The target is a hemerythrin-like domain-containing protein from an Alphaproteobacteria bacterium. Its binding site lies across neighboring helices, where exposed leucines and isoleucines form a nonpolar strip bordered by charged and polar side chains.

Target sequence: MIDAEHAELVNILNDMTEGYRSKDIGHCKESWQLFCEKLEQHFDSEEKIMASFNYVKEEHNNCHQKILGQTLAVGRDCETLEDWRGCLYQIRDEILSQILRHDLHFAEHLIGIGYNEH

The starting design was an 86-residue minibinder with three helices: SEERRREPEEALEIRANSFESILRIISNLIEDEEERERLKEIFRELIEILERIKKRARENYSPDDARVFERILERMIRVVRRLLAR

Co-folded model of the target and the binder:
């Protein structure tokens, strides 16, 4: 489930990139809007899964809200193709890297549970 | 206790596959040298995190069990290093 959601998010970024390459500002905006919607759904799903493993919720949830807010802000004022190019790089460099880091911290938590001792 | 689930190993394997796929797609967004250099810095940070997780696996598990996690984590590190070399 989470892996399919990651693939979906990445596919939306590919769609946004194609919008940029085709000089289709409307497509860029539609893709960014869909990315925001799917990102929120992804965080909701992830929080439920992490809760089932007794993972800390408050710090992680705060990071999710910060990431979502950044993603909404980055596309809100985009008007030109150059704006959308910057949006793509900002999502890649700031948003997706934070998602990847959070995934690694969750993996670290799972390993730290000491599964062989349960 | 011998009928344990290997849920963390399976979860880590699934994460490794997704991680590799995402990295390849992200790396293909790069079209100029400045943006490539910023991505490389992100990749270096990811390697540091992966090495720390490897160290924790060695500290928290028997050598045989830690080796399973290390194999998966080393695979993830190799993917990132390959992308760094591009």
């Amino acid at each position: 489930m989470i892996d399919a959601e990651h693939a979906e998010l990445v596919n939306i970024l590919n769609d946004m990139t194609e919008g940029y390459r085709s000089k289709d500002i409307g497509h860029c905006k539609e893709s960014w809007q869909l990315f925001c919607e799917k990102l929120e759904q992804h965080f909701d799903s992830e929080e439920k899964i992490m809760a089932s493993f007794n993972y800390v919720k408050e710090e992680h949830n705060n990071c999710h809200q910060k990431i979502l807010g950044q993603t909404l802000a980055v596309g809100r004022d985009c008007e030109t193709l150059e704006d959308w190019r910057g949006c793509l790089y900002q999502i890649r460099d700031e948003i997706l890297s934070q998602i990847l880091r959070h995934d690694l911290h969750f993996a670290e938590h799972l390993i730290g549970i000491g599964y062989n001792e349960h | 206790s011998e009928e344990r689930r290997r849920e963390p190993e399976e979860a880590l394997e699934i994460r490794a596959n997704s991680f590799e796929s995402i990295l390849r797609i992200i790396s293909n967004l790069i079209e100029d040298e400045e943006e490539r250099e910023r991505l490389k810095e992100i990749f270096r940070e990811l390697i540091e995190i992966l090495e720390r997780i490897k160290k924790r696996a060695r500290e928290n598990y028997s050598p045989d069990d830690a080796r399973v996690f290390e194999r998966i984590l080393e695979r993830m590190i190799r993917v990132v290093r390959r992308l760094l070399a591009r």

Every structure and outcome described here was computed, so statements about binding are predictions with no measured affinities behind them.

In the starting model, the binder's first helix ran past target Tyr115, Asp103, His6 and Val10, and the following loop reached target Arg92. The second helix lay along target Leu100, Leu104 and Glu108, while the third touched target Ile111. Each round introduced one or more mutations into the running best and was judged against it.

Round 1 tried Ile53Val in the binder's second helix, where isoleucine rested against target Leu104 and Glu108. The predicted effect was neutral, and the starting design stayed in place. Valine, one carbon smaller, kept the contact with Glu108 but no longer reached Leu104, suggesting that this position could spare a little nonpolar bulk.

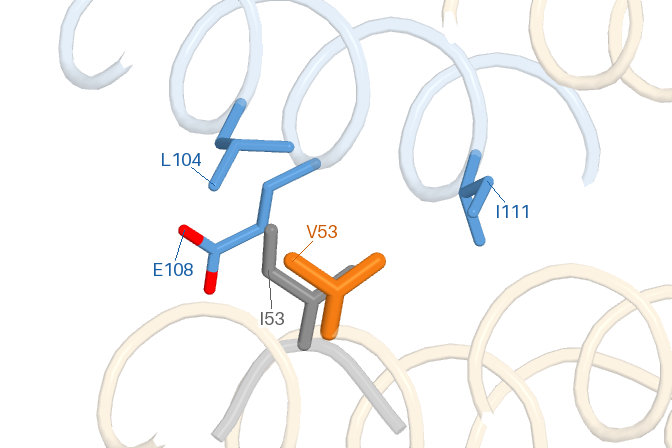
Ile53Val is shown with the old side chain in gray, the new one in orange, and target Leu104, Glu108 and Ile111 in blue. Here and below, any dashes link polar atoms that lie close in one sampled model; only those that persist from model to model count as bonds in the text.

Round 2 moved to the third helix with Phe69Tyr, changing a ring that leaned on target Ile111. The prediction was essentially unchanged, so the mutation was not kept. Tyrosine made the same contact, probably because it preserved the ring and there was room for its added hydroxyl.

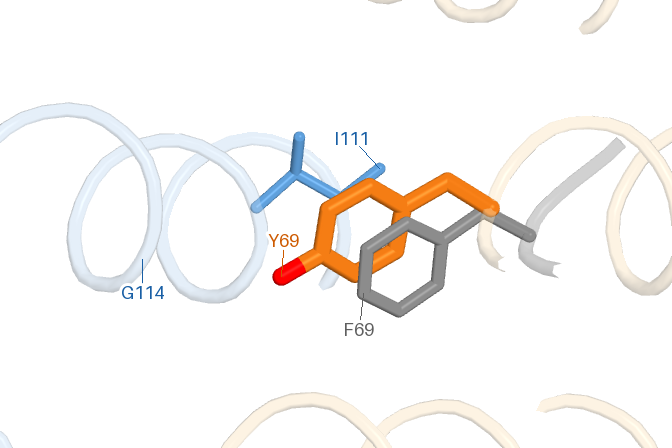
Binder Phe69Tyr appears beside target Ile111 and Gly114.

In round 3, Pro8Gln replaced a first-helix proline that sat against target Leu110 and Tyr115. Its predicted effect was neutral, and proline stayed. Glutamine traded that packing for a hydrogen bond to the backbone of Leu110, while some contacts elsewhere disappeared, including a hydrogen bond from binder Arg52 to target His105. The gains and losses may have roughly canceled.

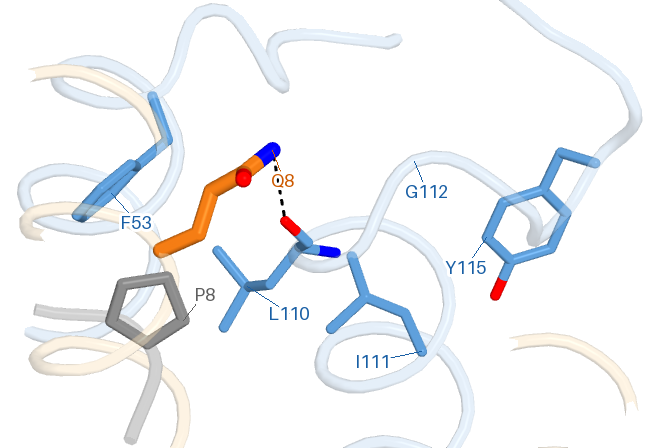
Binder Pro8Gln is drawn with target Phe53, Leu110, Ile111 and Tyr115.

Round 4 tested Phe69Asn, again at the binder ring touching target Ile111. The predicted effect was negative, and the variant could not be placed reliably on the target. Since tyrosine had been tolerated, a likely explanation is that small, polar asparagine could not cover the isoleucine as an aromatic ring did.

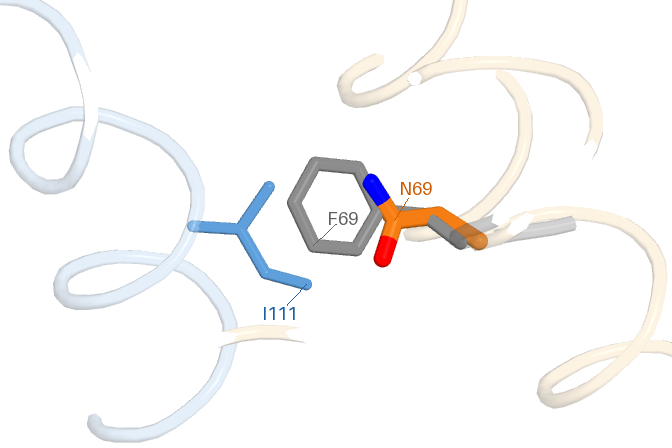
Binder Phe69Asn is shown next to target Ile111.

Round 5 combined Phe19Tyr, Glu45Lys, Asp65Tyr and Phe69Asp. Binder Phe19, in the first helix, touched target Leu100 and Leu104, and Glu45, in the second, formed a salt bridge with target Arg101. In the third helix, Asp65 had no steady partner and Phe69 met target Ile111. Together they had a negative predicted effect, leaving no dependable model of the complex. Lysine might have repelled Arg101, and aspartate would be a poor partner for Ile111, but no single mutation could be blamed.

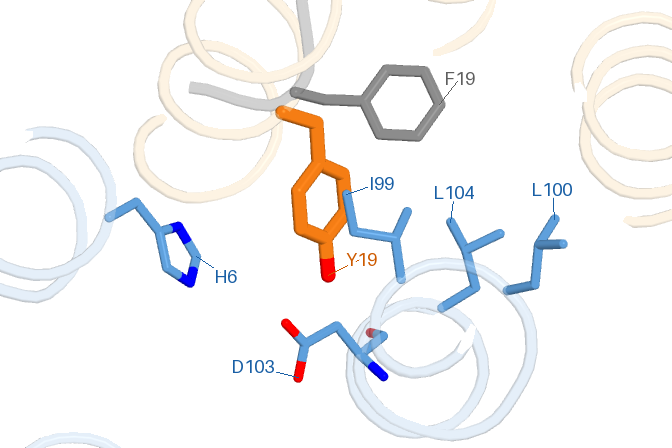
Binder Phe19Tyr is shown among target His6, Ile99, Leu100, Asp103 and Leu104.

Round 6 brought Arg5Tyr, Leu39Phe, Ile53Gln and Phe69Leu. Binder Arg5, in the first helix, made no lasting contact, and Leu39, in the second, lay against target Arg92. Binder Ile53 and Phe69 still met target Leu104, Glu108 and Ile111. The predicted effect came out negative, and the starting design remained the running best. With the binder's placement uncertain, there were no new contacts to interpret, though losing both the ring at 69 and the nonpolar side chain at 53 may have contributed.

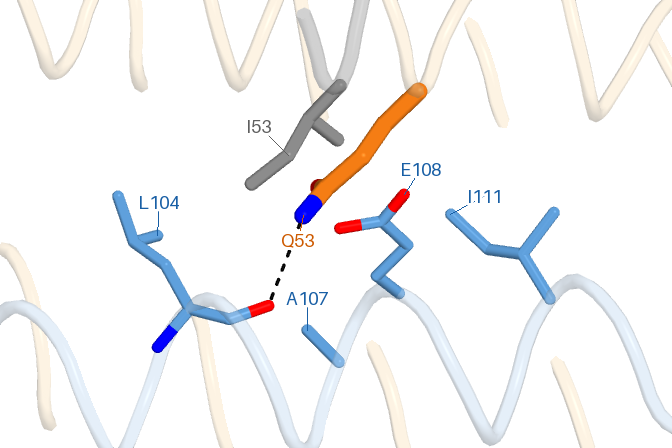
Binder Ile53Gln appears with target Leu104, Ala107, Glu108 and Ile111.

Round 7 made the single mutation Leu39Glu, putting a charge where leucine had touched target Arg92. The predicted effect was positive, and this design became the running best. The contacts did not readily explain why, since the glutamate sat near the like charge of target Asp93. Elsewhere, binder Ile30 gained packing against target Tyr89 and binder Asn60 a hydrogen bond to the backbone of target Gly112, while the salt bridge from binder Glu31 to target Arg21 was among the losses. An acid might suit the neighborhood of Arg92, but this model showed no salt bridge between them.

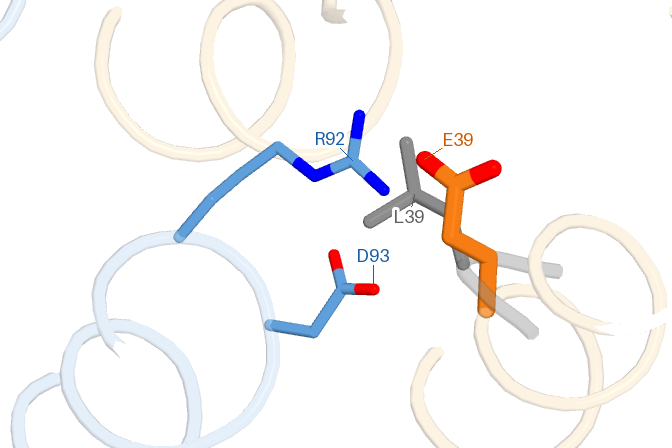
Binder Leu39Glu is drawn beside target Arg92 and Asp93.

With Glu39 carried forward, round 8 tried Ile53Arg at the position contacting target Leu104 and Glu108. This had a negative predicted effect, and no convincing bound arrangement emerged. Arginine could in principle have paired with Glu108, but placing a large charged group beside Leu104 probably cost more than such a pairing could return.

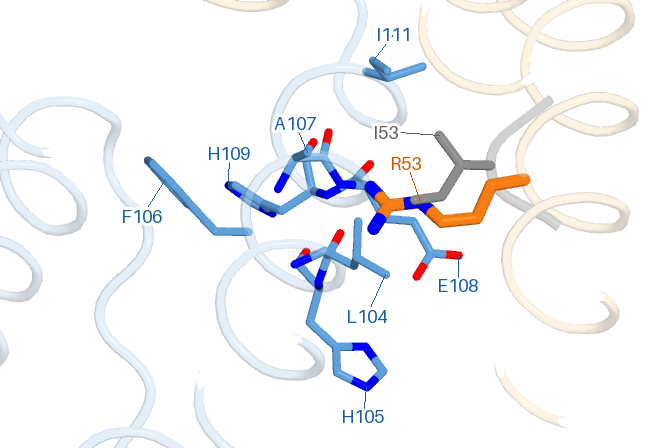
Binder Ile53Arg is laid onto the earlier design's pose, near target Leu104, Ala107, Glu108 and Ile111.

Round 9 grouped Leu12Val, Leu23Gln, Ile30Val and Arg56Tyr. In the binder's first helix, Leu12 grazed target Ala107 and Ile111, and Leu23 touched target Leu100. Loop residue Ile30 rested on target Arg85 and Tyr89, and second-helix Arg56 formed a salt bridge with target Glu108. The predicted effect was strongly negative, and the model settled on no trustworthy placement. Trimming nonpolar side chains, making another polar and removing a charge pair may have weakened too much of the interface at once.

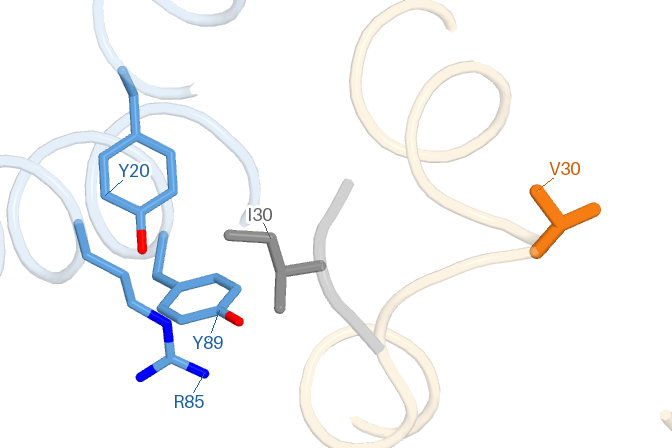
Binder Ile30Val is overlaid on the earlier design's pose with target Tyr20, Arg85 and Tyr89.

In round 10, Ile53Met offered target Leu104 and Glu108 another replacement for their isoleucine neighbor. The predicted effect was neutral, so isoleucine was retained. Methionine kept both partners and also reached target Ala107 and Ile113, but packing was lost elsewhere, including that of binder Leu23 on target Leu100. Taken with valine and arginine, this suggested that nonpolar character mattered more here than exact size.

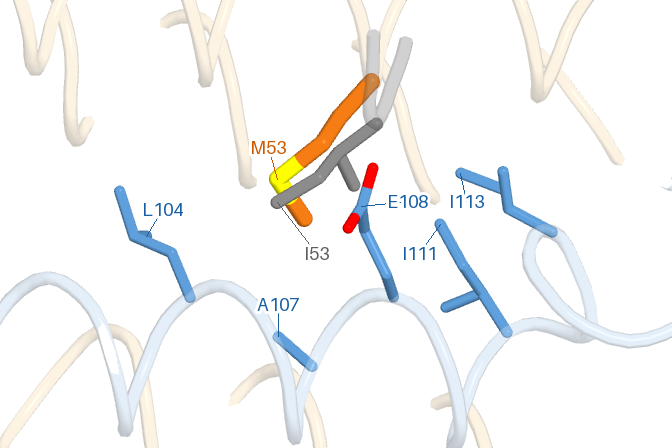
Binder Ile53Met is shown with target Leu104, Ala107, Glu108 and Ile113.

Round 11 introduced Arg56Pro at the second-helix arginine paired with target Glu108. The effect on predicted binding was negative. Proline only brushed target Ile111 and Gly112, and despite some new packing elsewhere, binder Glu35 also lost its salt bridge to target Arg92. Besides removing a charge, proline may have strained the helix, since it lacks the backbone hydrogen used in helical hydrogen bonds.

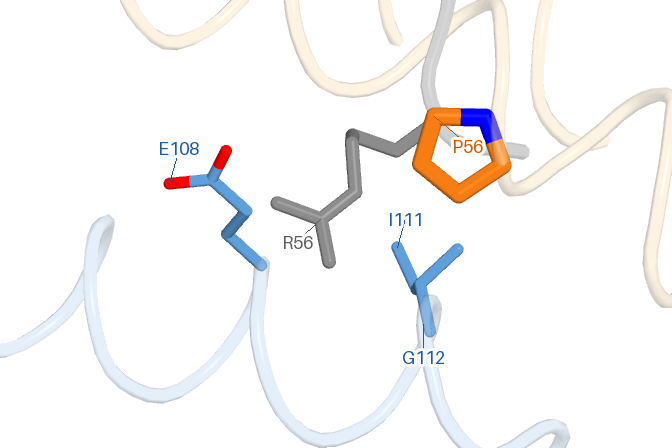
Binder Arg56Pro appears near target Glu108, Ile111 and Gly112.

Round 12 combined Arg4Ala, Ser18Asp, Ile26Leu and Leu50Met. In the first helix, binder Arg4 touched target Tyr115 and Ser18 hydrogen-bonded to target His6. Loop residue Ile26 met target Arg92 and Leu96, and second-helix Leu50 met target Leu104. The set's predicted effect was negative. The new leucine and methionine preserved their predecessors' contacts, whereas alanine only skimmed the target and aspartate landed near target Asp3. Repulsion between those acids is a plausible cause, though it was not tested alone.

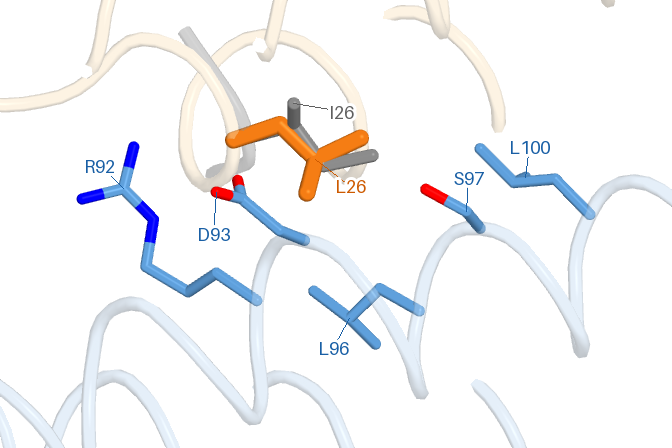
Binder Ile26Leu is drawn with target Arg92, Asp93, Leu96, Ser97 and Leu100.

Round 13 tested Asn60Tyr at the end of the second helix, where asparagine touched target Gly112 and hydrogen-bonded to its backbone. The prediction hardly moved, and the running best was unchanged. Tyrosine lay against Gly112 without the hydrogen bond, implying that the bond was dispensable or that the ring made up for it.

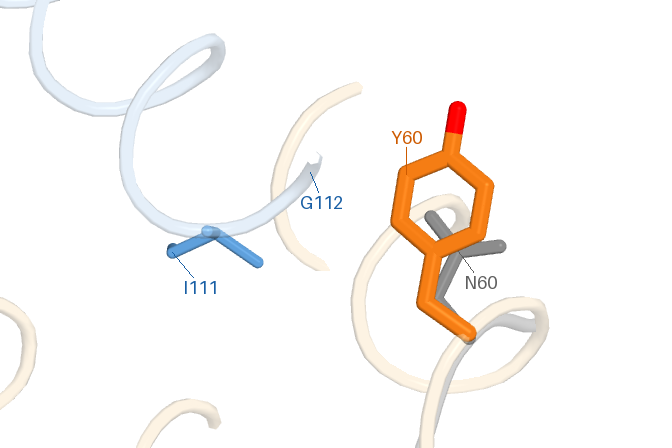
Binder Asn60Tyr is shown beside target Ile111 and Gly112.

Round 14 made Glu7Asp, Arg15Tyr, Leu46His and Asn60Arg. In the first helix, binder Glu7 touched target Phe53, while Arg15 formed a salt bridge with target Glu46 and lay against target Asp103 and Phe106. In the second, Leu46 met target Leu100 and Asn60 bonded to target Gly112. The predicted effect was positive, and all four joined Glu39 in the running best.

The binder shifted on the target. Its Tyr15 hydrogen-bonded to target Glu46 and nestled against target His6 and Asp103, its His46 touched target Leu96 and Leu100, and its Arg60 formed a salt bridge with target Glu108. Binder Asp7 had no steady contact, and binder Ile22 left target His6 and Leu100. The benefit may have come from the new side-chain pairings, the altered seating, or both.

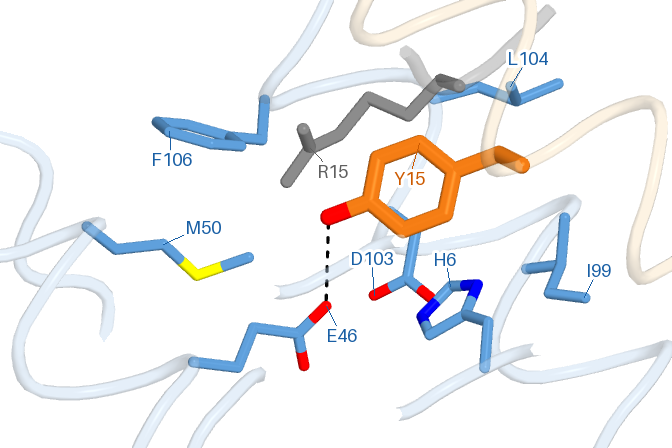
Binder Arg15Tyr appears among target His6, Glu46, Asp103 and Phe106.

Round 15 tried Ile26Phe, Glu39Gln, Phe43Val and Ile53Gln. Binder Ile26 now sat among target Leu13, Leu88, Tyr89 and Arg92. That arginine also formed a salt bridge with binder Glu39 and touched second-helix Phe43, while binder Ile53 met target Leu104. The combination proved negative in the prediction. Phenylalanine kept the loop's packing but lost its backbone hydrogen bond to Arg92, Gln39 replaced the salt bridge with a hydrogen bond, Val43 lost steady contact, and Gln53 made only glancing ones. A looser hold around target Arg92 may have contributed, even though binder Glu35 gained a salt bridge to it.

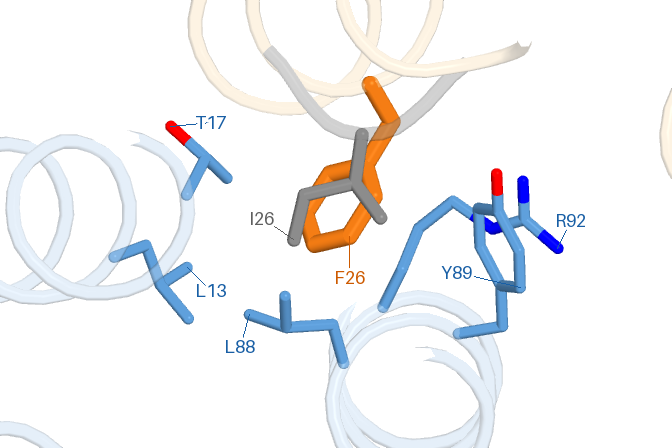
Binder Ile26Phe is shown with target Leu13, Thr17, Leu88, Tyr89 and Arg92.

Round 16 combined Pro8Met, Ile14His, Ile22Asp and Glu39Trp. Along the first helix, binder Pro8 touched target Leu110 and Ile111, Ile14 touched target Asp3 and His6, and Ile22 lay among target Leu13, Arg92, Ile95 and Leu96. Binder Glu39 was paired with that same arginine. The predicted effect was negative, and the binder adopted a different pose. Aspartate hydrogen-bonded to target His6, tryptophan lay on target Ser97 and Leu100, methionine kept only Leu110, and histidine scarcely reached Asp3. These contacts apparently did not compensate for those given up.

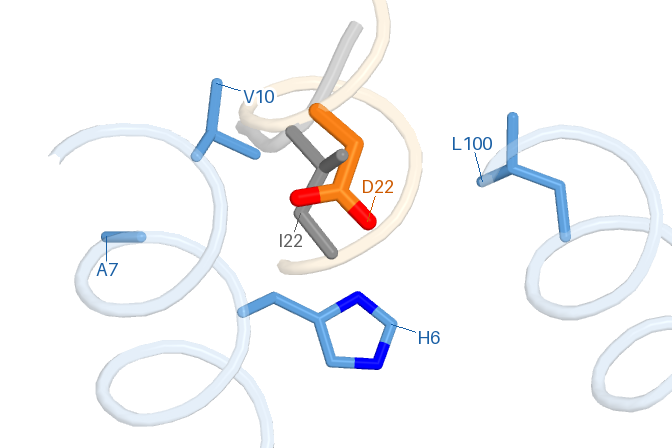
Ile22Asp is shown with the old binder laid onto the new pose, beside target His6, Ala7, Val10 and Leu100.

Round 17 took Ile22Asp alone, replacing the side chain surrounded by target Leu13, Arg92, Ile95 and Leu96. Here the predicted effect was strongly negative, with no reliable bound pose. The likely reason is that aspartate removed nonpolar packing and brought a charge into a largely oily patch, a cost that nearby Arg92 seemingly could not offset.

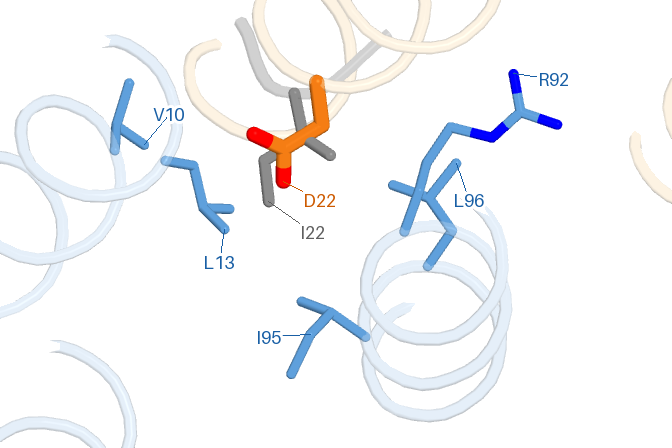
Binder Ile22Asp is laid onto the earlier design's pose among target Val10, Leu13, Arg92, Ile95 and Leu96.

Round 18 changed another first-helix isoleucine with Ile14Ser, at the position touching target Asp3 and His6. A positive predicted effect made this the running best. Serine hydrogen-bonded to both residues, while binder Ser18 gave up its bond to His6 and binder Asp7 gained contact with target Tyr115. A small hydroxyl probably suited these polar partners better than a branched hydrocarbon did. Histidine, bulkier and tried only alongside other mutations, had not made those bonds.

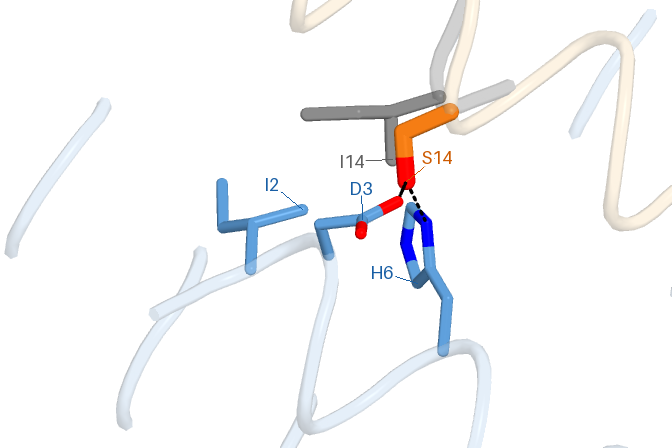
Binder Ile14Ser is drawn with target Ile2, Asp3 and His6.

Round 19 introduced Arg4Ile, Ser18Ala, Ile25Trp and Glu39Met. In the first helix, binder Arg4 touched target Tyr115 and His118, Ser18 lightly brushed target His6, Val10 and Ile99, and Ile25 rested on target Asn14 and Thr17. Binder Glu39 still paired with target Arg92. The predicted effect was negative, and none was kept. In a shifted pose, isoleucine met target Ser52, alanine met His6, and tryptophan packed broadly around target Leu13 while hydrogen-bonding to Thr17. Methionine touched Arg92 without a salt bridge, and binder Asp7 and Pro8 both lost their packing on Tyr115. Those losses may have outweighed the added nonpolar contact.

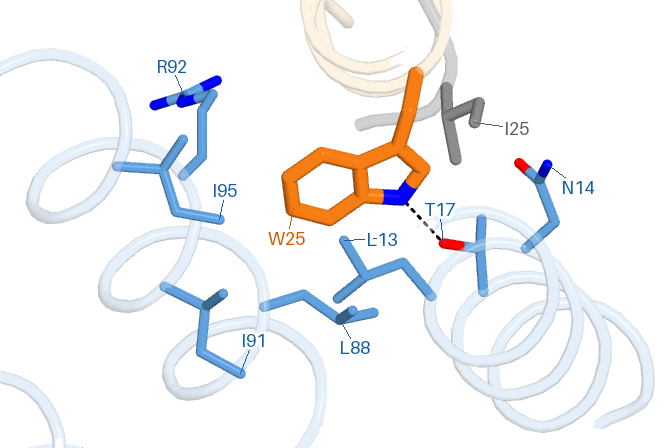
Binder Ile25Trp appears with target Leu13, Asn14, Thr17, Ile91 and Arg92.

The best design overall came from round 18 and carried Glu7Asp, Ile14Ser, Arg15Tyr, Leu39Glu, Leu46His and Asn60Arg. Relative to the start, their combined predicted effect was strongly positive, and the interface was modelled with confidence.

Final sequence: SEERRRDPEEALESYANSFESILRIISNLIEDEEEREREKEIFREHIEILERIKKRARERYSPDDARVFERILERMIRVVRRLLAR

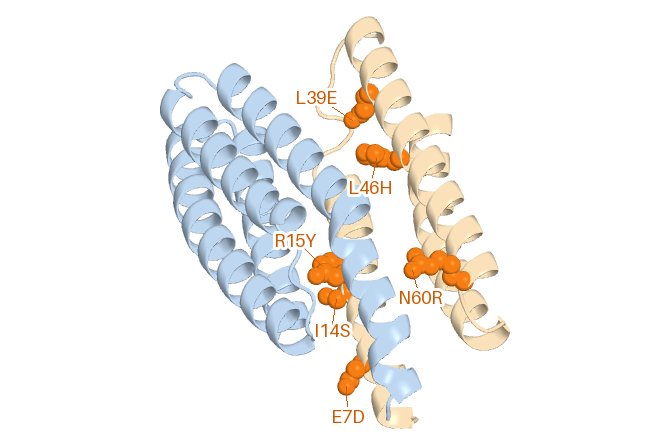
The whole final complex is shown with the target in pale blue, the binder in pale orange, and side chains that differ from the start as orange spheres.

For this target, the predictions favor a binder that covers the nonpolar strip with nonpolar side chains. The clearest case is binder Ile22, against target Leu13, Ile95 and Leu96. Position 53, beside target Leu104, accepts isoleucine, valine or methionine, and position 69, on target Ile111, accepts phenylalanine or tyrosine. Binder Phe19 on target Leu96 and Leu100, and loop residues Ile26, Leu29 and Ile30 around target Tyr89, also carry the modelled interface, although none was tested alone.

Along the borders, the predictions favor matched polar groups: serine at binder position 14 for target Asp3 and His6, and glutamate at 39, which ultimately paired with target Arg92. Binder Tyr15 near target Glu46, His46 over target Leu96 and Leu100, and Arg60 are supported only as a group with Asp7. The predictions argue against aspartate at binder position 22, arginine at 53, proline at 56 and small polar residues at 69, and they give no reason to add bulk merely to touch more of the target.